The target, a minimal CRISPR polymerase domain-containing protein from Actinomycetes: MYVITENKNKLRELSQEFENLINELFNQINKNPSIKVLLHGGDSILLEMPRSEIETTVNLIRTTSRGTSFTFSGGYGKTMRDAYLALKLAKATGKNKIIPFTPETLR

The starting design, a 93-residue minibinder: NRPPNNWYILLERDGGASEARQQAWAKRLFAELARLIDEHGDREAARRVRELGRRFDALKEEAQHSDDGDDIWFEEMVLLVQLRDILEELRAR

This is the structural model for those sequences.
């Protein structure tokens, strides 16, 4: 019998690694009551926080994902739409970066 | 709808294609809302959730026929945030 167990095992391992990454990230985020997880759906995560927490949180995301099989693209700004537009730019300019929205993003 | 001085980070896994996981999360959100609304007997919350659910379903159908899926995905996300806000209101009671 021809069994495709190696591909199935690899998919399970990657899925587990991603869940472990996300669990660790949220364990750290939940230690900070100023940070609110608005959405955790699929491959996307939306966070709300004071401006003063942005850089620390970006660094946390980067250090938590470092050494894993996964990278994130991200955007941040004063509104959800600004963060979304910055995310689109990050994806269009090479991915694996978390960047601020600037007015130049729209032009 | 949000605190005016807060900022937002939106992240996405590079190379991800986990629509099933995103749909499972939305399904769990709707299920929890339904349970709490029934527990509270809150007809107004029930109406709000049904309306947002219809709009969410309409966006999902539009996404199947559109090349602009990213923009529709953002609108879905905003609707899910509104549903989450209702959930938090109900949990605070």

The site is built around the binder's strand, residues 7 to 13, which forms backbone hydrogen bonds with target residues 43 to 49 on one side and 73 to 77 on the other. The binder's third helix lies against the target's L38, L39, M80 and Y84, while its first helix reaches the turn around target G41.

Every structure and binding outcome here is computed, and nothing has been measured. Each variant is made from the working design, meaning the best one so far, and compared with it. Mutations always refer to the binder.

The first variant, W7T/Y8I, is predicted to leave binding about the same. Both strand positions keep their backbone hydrogen bonds. Threonine gives up tryptophan's contacts with target R51 and K78, while isoleucine loses the hydrogen bond to target E48 but reaches target L46 and A83. The gains may offset the losses, and the starting design stays.

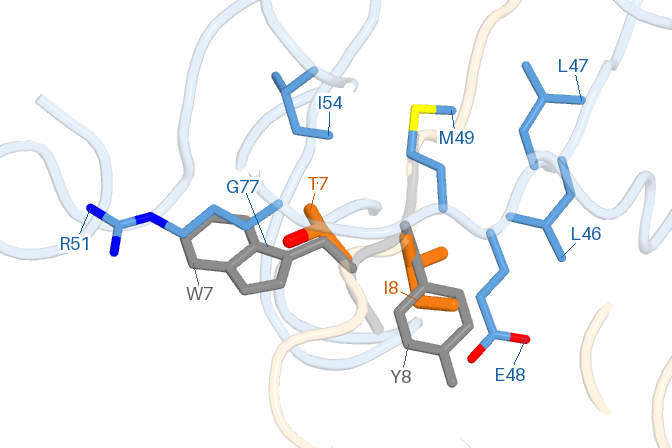
W7T and Y8I near target L46, E48 and R51, with old side chains in gray, new ones in orange and target residues in blue. Throughout, dashed lines are the polar contacts of just the one model drawn; only those that persist from model to model count as bonds in the text.

R21K, in the first helix, has a neutral predicted effect. Arginine only grazes target G42 and D43, and lysine settles against G42. Keeping a positive charge at the edge of the site seems to change little, and the mutation is not kept.

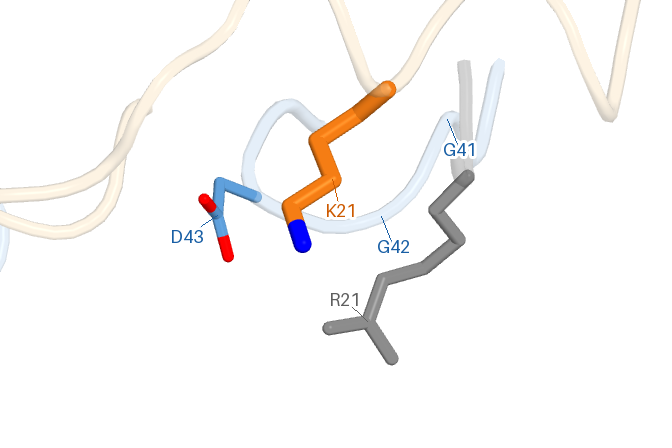
R21K beside target G41, G42 and D43, with the old binder overlaid on the new pose.

I9V/Q22I/R84N is predicted to weaken binding. On the strand, the shorter valine no longer reaches target I54 and T57. Position 22 in the first helix leaves target G41, and asparagine in the third helix loses arginine's hydrogen bonds to the backbone of target V37 and L38. Any of these losses could contribute.

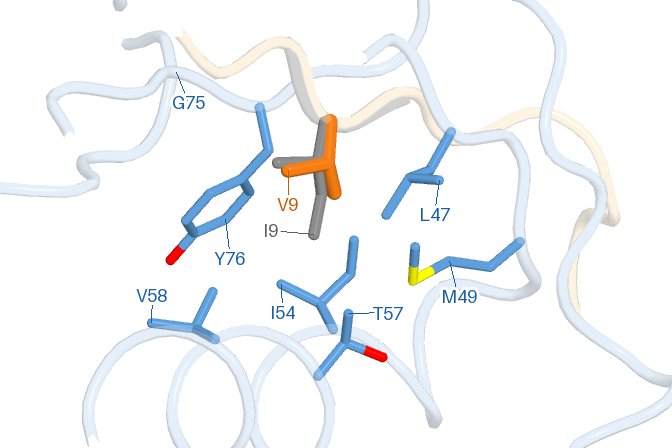
I9V among target M49, I54, T57 and Y76.

With N6S, in the loop before the strand, predicted binding is essentially unchanged. Serine stays against target E48 but lets go of target M49, while the binder's P3 picks up contact with E48. This looks like an even trade, and it is not adopted.

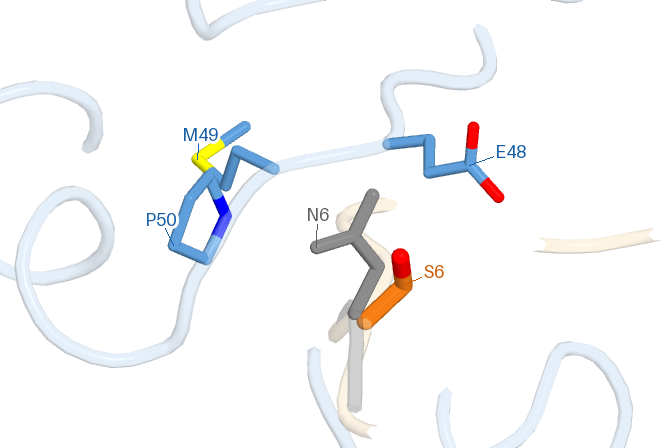
N6S next to target E48, M49 and P50.

N6Q/Q22R/E39A is predicted to improve binding and becomes the working design. Glutamine, one carbon longer than asparagine, keeps target E48 and M49 and extends to target P50. Position 22 loses its contact with target G41, and position 39 has no stable contact before or after. The extra reach may help, as may the more positive charge on the first helix, but their effects cannot be separated.

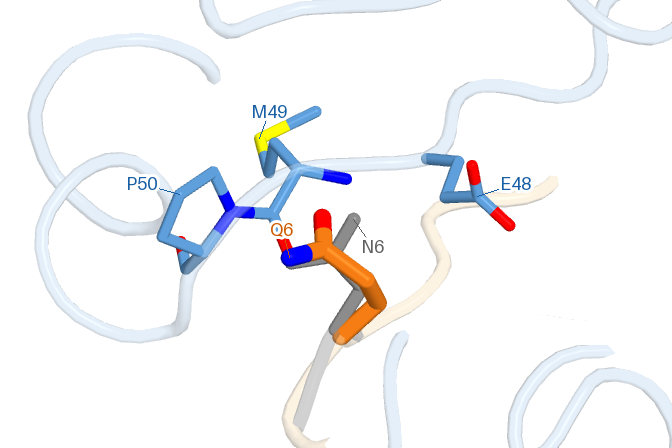
N6Q alongside target E48, M49 and P50.

At the far end of the strand, R13Y makes no appreciable difference to predicted binding. Tyrosine keeps the backbone hydrogen bond to target D43 and, like arginine, lies against target F18, F70 and F72. It cannot form the salt bridge to D43, though a ring among aromatic neighbors may compensate. The working design retains arginine.

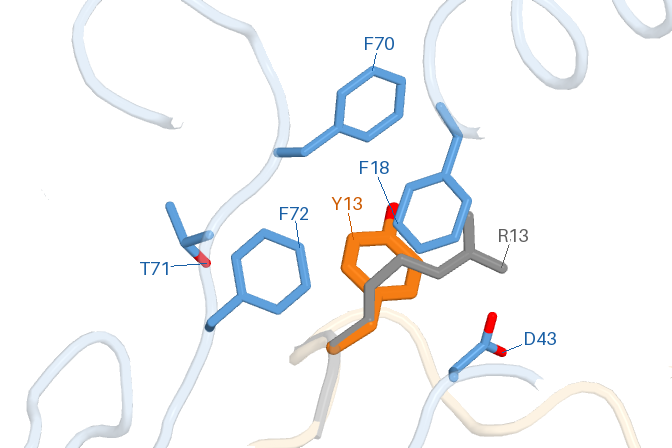
R13Y with target F18, D43, F70 and F72.

The predicted effect of R13L/D71A/E75Q is negative. Leucine preserves contact with the same target phenylalanines but drops the salt bridge to target D43. The other mutations remove third-helix acids that sit loosely near target K88 and R81, although A71 makes a backbone hydrogen bond to target Y84. Poorer charge matching is a plausible cause, with no single mutation clearly responsible.

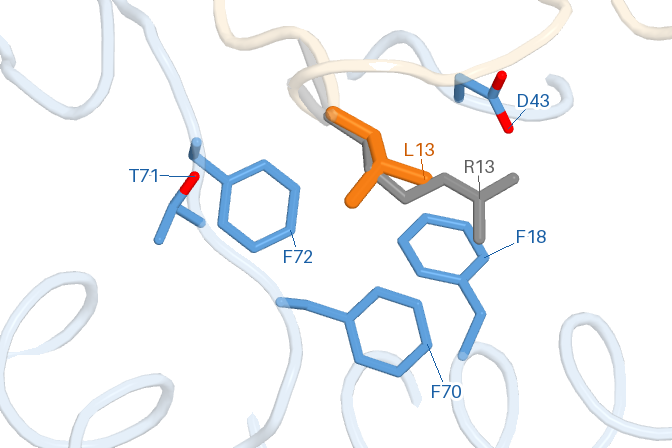
R13L near target D43, F18, F70 and F72.

W7E/Y8W is predicted to impair binding. Glutamate gains a salt bridge to target R51 but leaves target Y76, and tryptophan at position 8 loses target L38 and the hydrogen bond to target E48. The binder's R2 also loses its salt bridge to E48. The new charge pair apparently cannot pay for the disturbance around it.

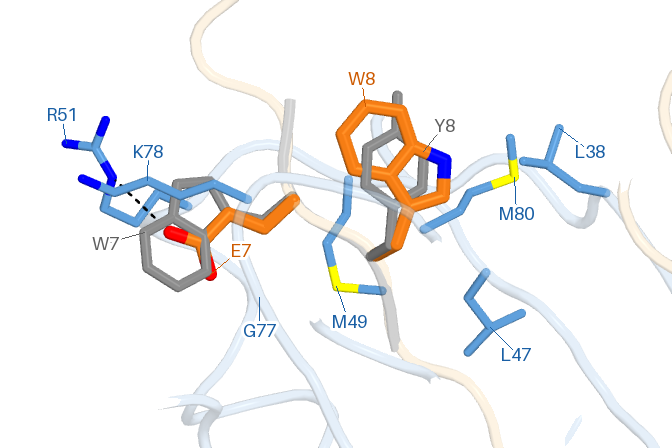
W7E and Y8W among target L38, R51, K78 and M80.

Y8W/I9L/R13N, all on the strand, is predicted to weaken binding sharply. Tryptophan loses target E48 and K78, leucine trades target I54 and T57 for I61, and asparagine gives up target F70 and the salt bridge to target D43. Backbone pairing survives at each position, which suggests that side-chain fit matters even when the strand stays in register.

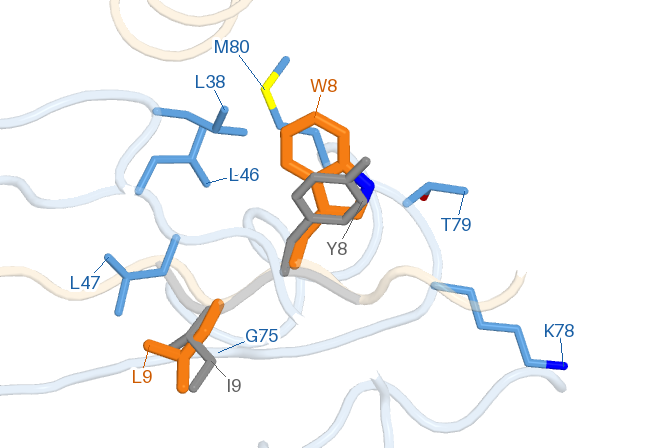
Y8W and I9L with target L38, L46, L47 and M80.

L36E, in the first helix, is predicted to strengthen binding and is carried forward. Neither leucine nor glutamate touches the target consistently. Elsewhere, the binder's I9 gains target L47, and its L80 takes up a contact with target L39 as its W25 loses one. The effect may be indirect, since these small shifts do not clearly explain it.

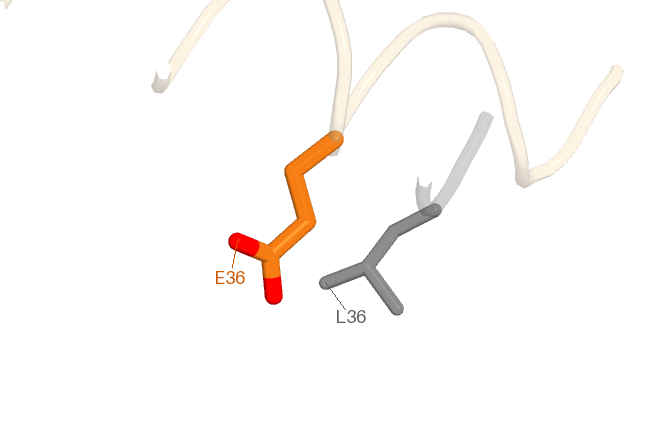
L36E, with no target residue close enough to be drawn.

On this updated working design, R13Y has a negative predicted effect. The local exchange is as before, with aromatic contacts kept and the salt bridge to target D43 gone. This time the binder's E75 also loses a salt bridge to target R81, and its D71 loses a backbone hydrogen bond to target Y84. The cost of a mutation seems to depend on the rest of the design.

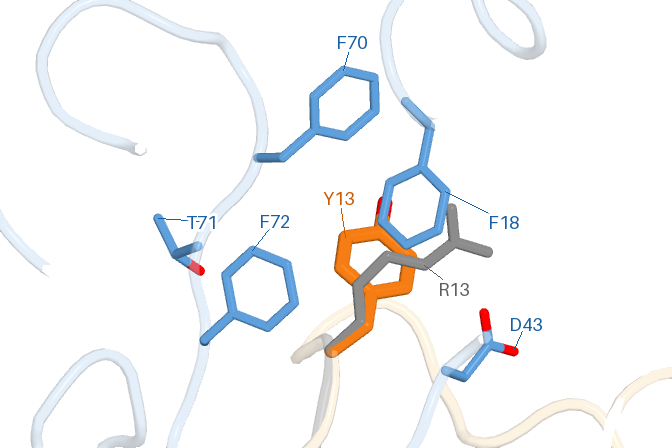
R13Y beside target F18, D43, F70 and F72.

I9V/D71E/F74P is predicted to impair binding severely. Valine again falls short of target I54 and T57. Glutamate keeps the charge at position 71 but loses aspartate's hydrogen bonds to target Y84 and its salt bridge to target K88. Proline gives up phenylalanine's contacts with target M80 and R81 and, lacking a backbone NH, may also unsettle the third helix. The damage could come from any or all of them.

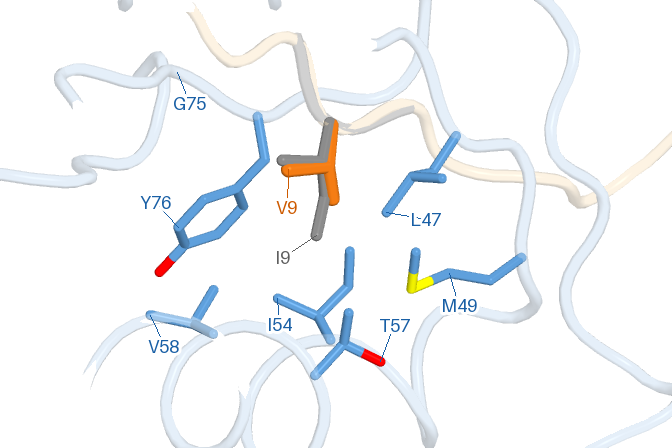
I9V near target L47, M49, I54 and T57.

For N5Y/R84W, the predicted effect is strongly negative. In the opening loop, tyrosine adds a backbone hydrogen bond with target R51. Tryptophan still touches target L38 but lacks arginine's hydrogen bond to its backbone, and the binder's R2 loses both L38 and its salt bridge to target E48. As with R84N, lost hydrogen bonding may matter, though neither replacement is tested alone.

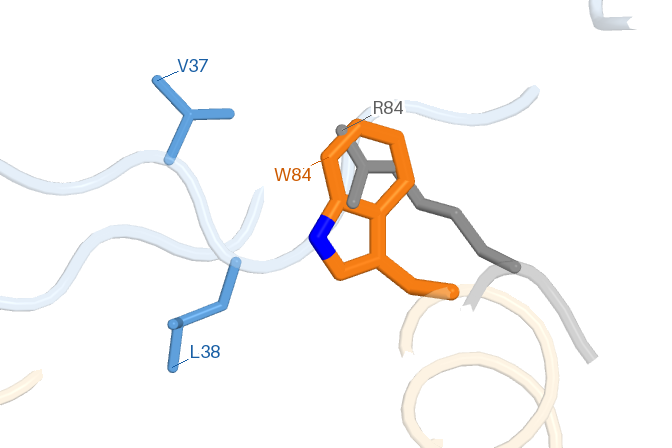
R84W by target V37 and L38, with the old binder overlaid on the new pose.

E12Y/R13Y is predicted to weaken binding. Both strand residues keep their backbone pairing and their neighbors, but position 12 loses its salt bridge to target K91 and position 13 loses its own to target D43. Because R13Y alone is already unfavorable in this working design, the share due to E12Y is unclear.

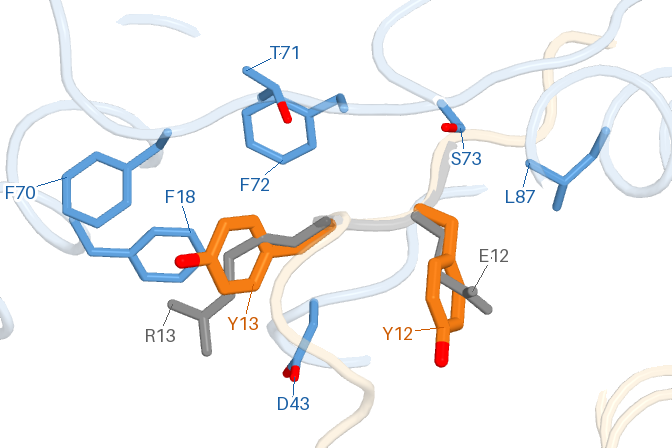
E12Y and R13Y with target D43, F72, S73 and L87.

W73F, in the third helix, is predicted to impair binding by a wide margin. The smaller ring leaves target S44 and rests against target Y84. Meanwhile, the binder's D71 loses its backbone hydrogen bond to Y84 and its salt bridge to target K88. Tryptophan's size or its ring NH may help seat this helix, so an apparently conservative swap can be costly.

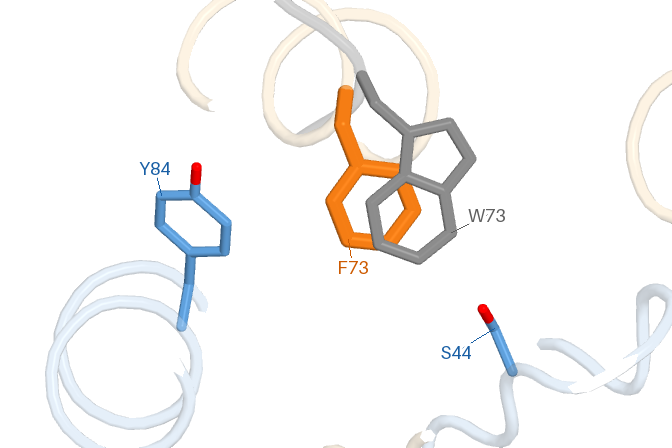
W73F with target S44 and Y84.

R13Y/L29K has a positive predicted effect, and both mutations enter the working design. Tyrosine lies against target F18, F70 and F72, holding target D43 only through the backbone. In the first helix, lysine gives up leucine's glancing contact with target L39. Since R13Y alone is unfavorable on the same background, L29K appears to make the difference, at least alongside tyrosine. The contacts do not show why.

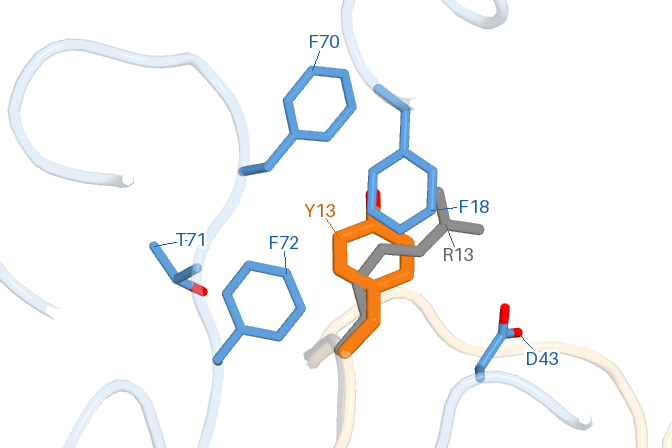
R13Y among target F18, D43, F70 and F72.

Q6R/E19M/R22L is predicted to weaken binding. Arginine at position 6 forms a salt bridge with target E48, but loses target M49 and P50, including a hydrogen bond to the M49 backbone. In the first helix, position 19 stays off the target and position 22 stays against target G42. The binder's W73 also loses contact with target G42 and S44, so the cause may extend beyond the loop.

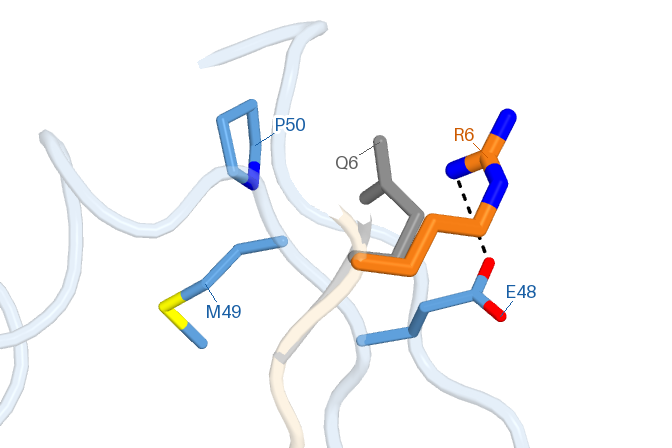
Q6R next to target E48, M49 and P50.

The best design overall carries N6Q/R13Y/Q22R/L29K/L36E/E39A. Its interface is modelled with confidence, and it is predicted to bind far better than the starting design.

Its sequence: NRPPNQWYILLEYDGGASEARRQAWAKRKFAELAREIDAHGDREAARRVRELGRRFDALKEEAQHSDDGDDIWFEEMVLLVQLRDILEELRAR

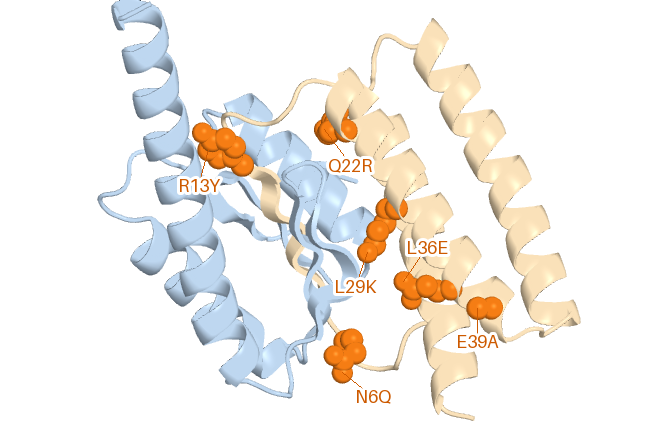
The final complex, with the target in pale blue, the binder in pale orange and side chains that differ from the start as orange spheres.

For this target, the predictions favor a binder strand paired along residues 7 to 13, with side chains that fit the surfaces on either face. Isoleucine at 9 reaches target I54 and T57, which valine and leucine miss. The binder's L10 and L11 supply hydrophobic contacts and its D14 adds hydrogen bonds, though none of these is varied. Positions 7 and 8 accept either the original aromatics or threonine with isoleucine. An acid at 12 meets target K91, and position 13 suits a large side chain against the target's phenylalanines, with the choice of arginine or tyrosine depending on context.

On the third helix, the clearest predicted preference is for tryptophan over phenylalanine at 73. The favored designs also keep aspartate at 71 for target Y84 and K88, phenylalanine at 74 for target M80, glutamate at 75 for target R81, and arginine at 84 for the target backbone around L38. Glutamine at 6 fits along target residues 48 to 50. Away from the contacts, the predictions favor glutamate at binder position 36 and, together with Y13, lysine at 29.

The predictions argue against shortening position 9, putting tryptophan at 8 or proline at 74, stripping the third helix of its acids, and replacing the binder's R84. Those cautions all come from combined mutations, so each is less certain than the case for keeping W73.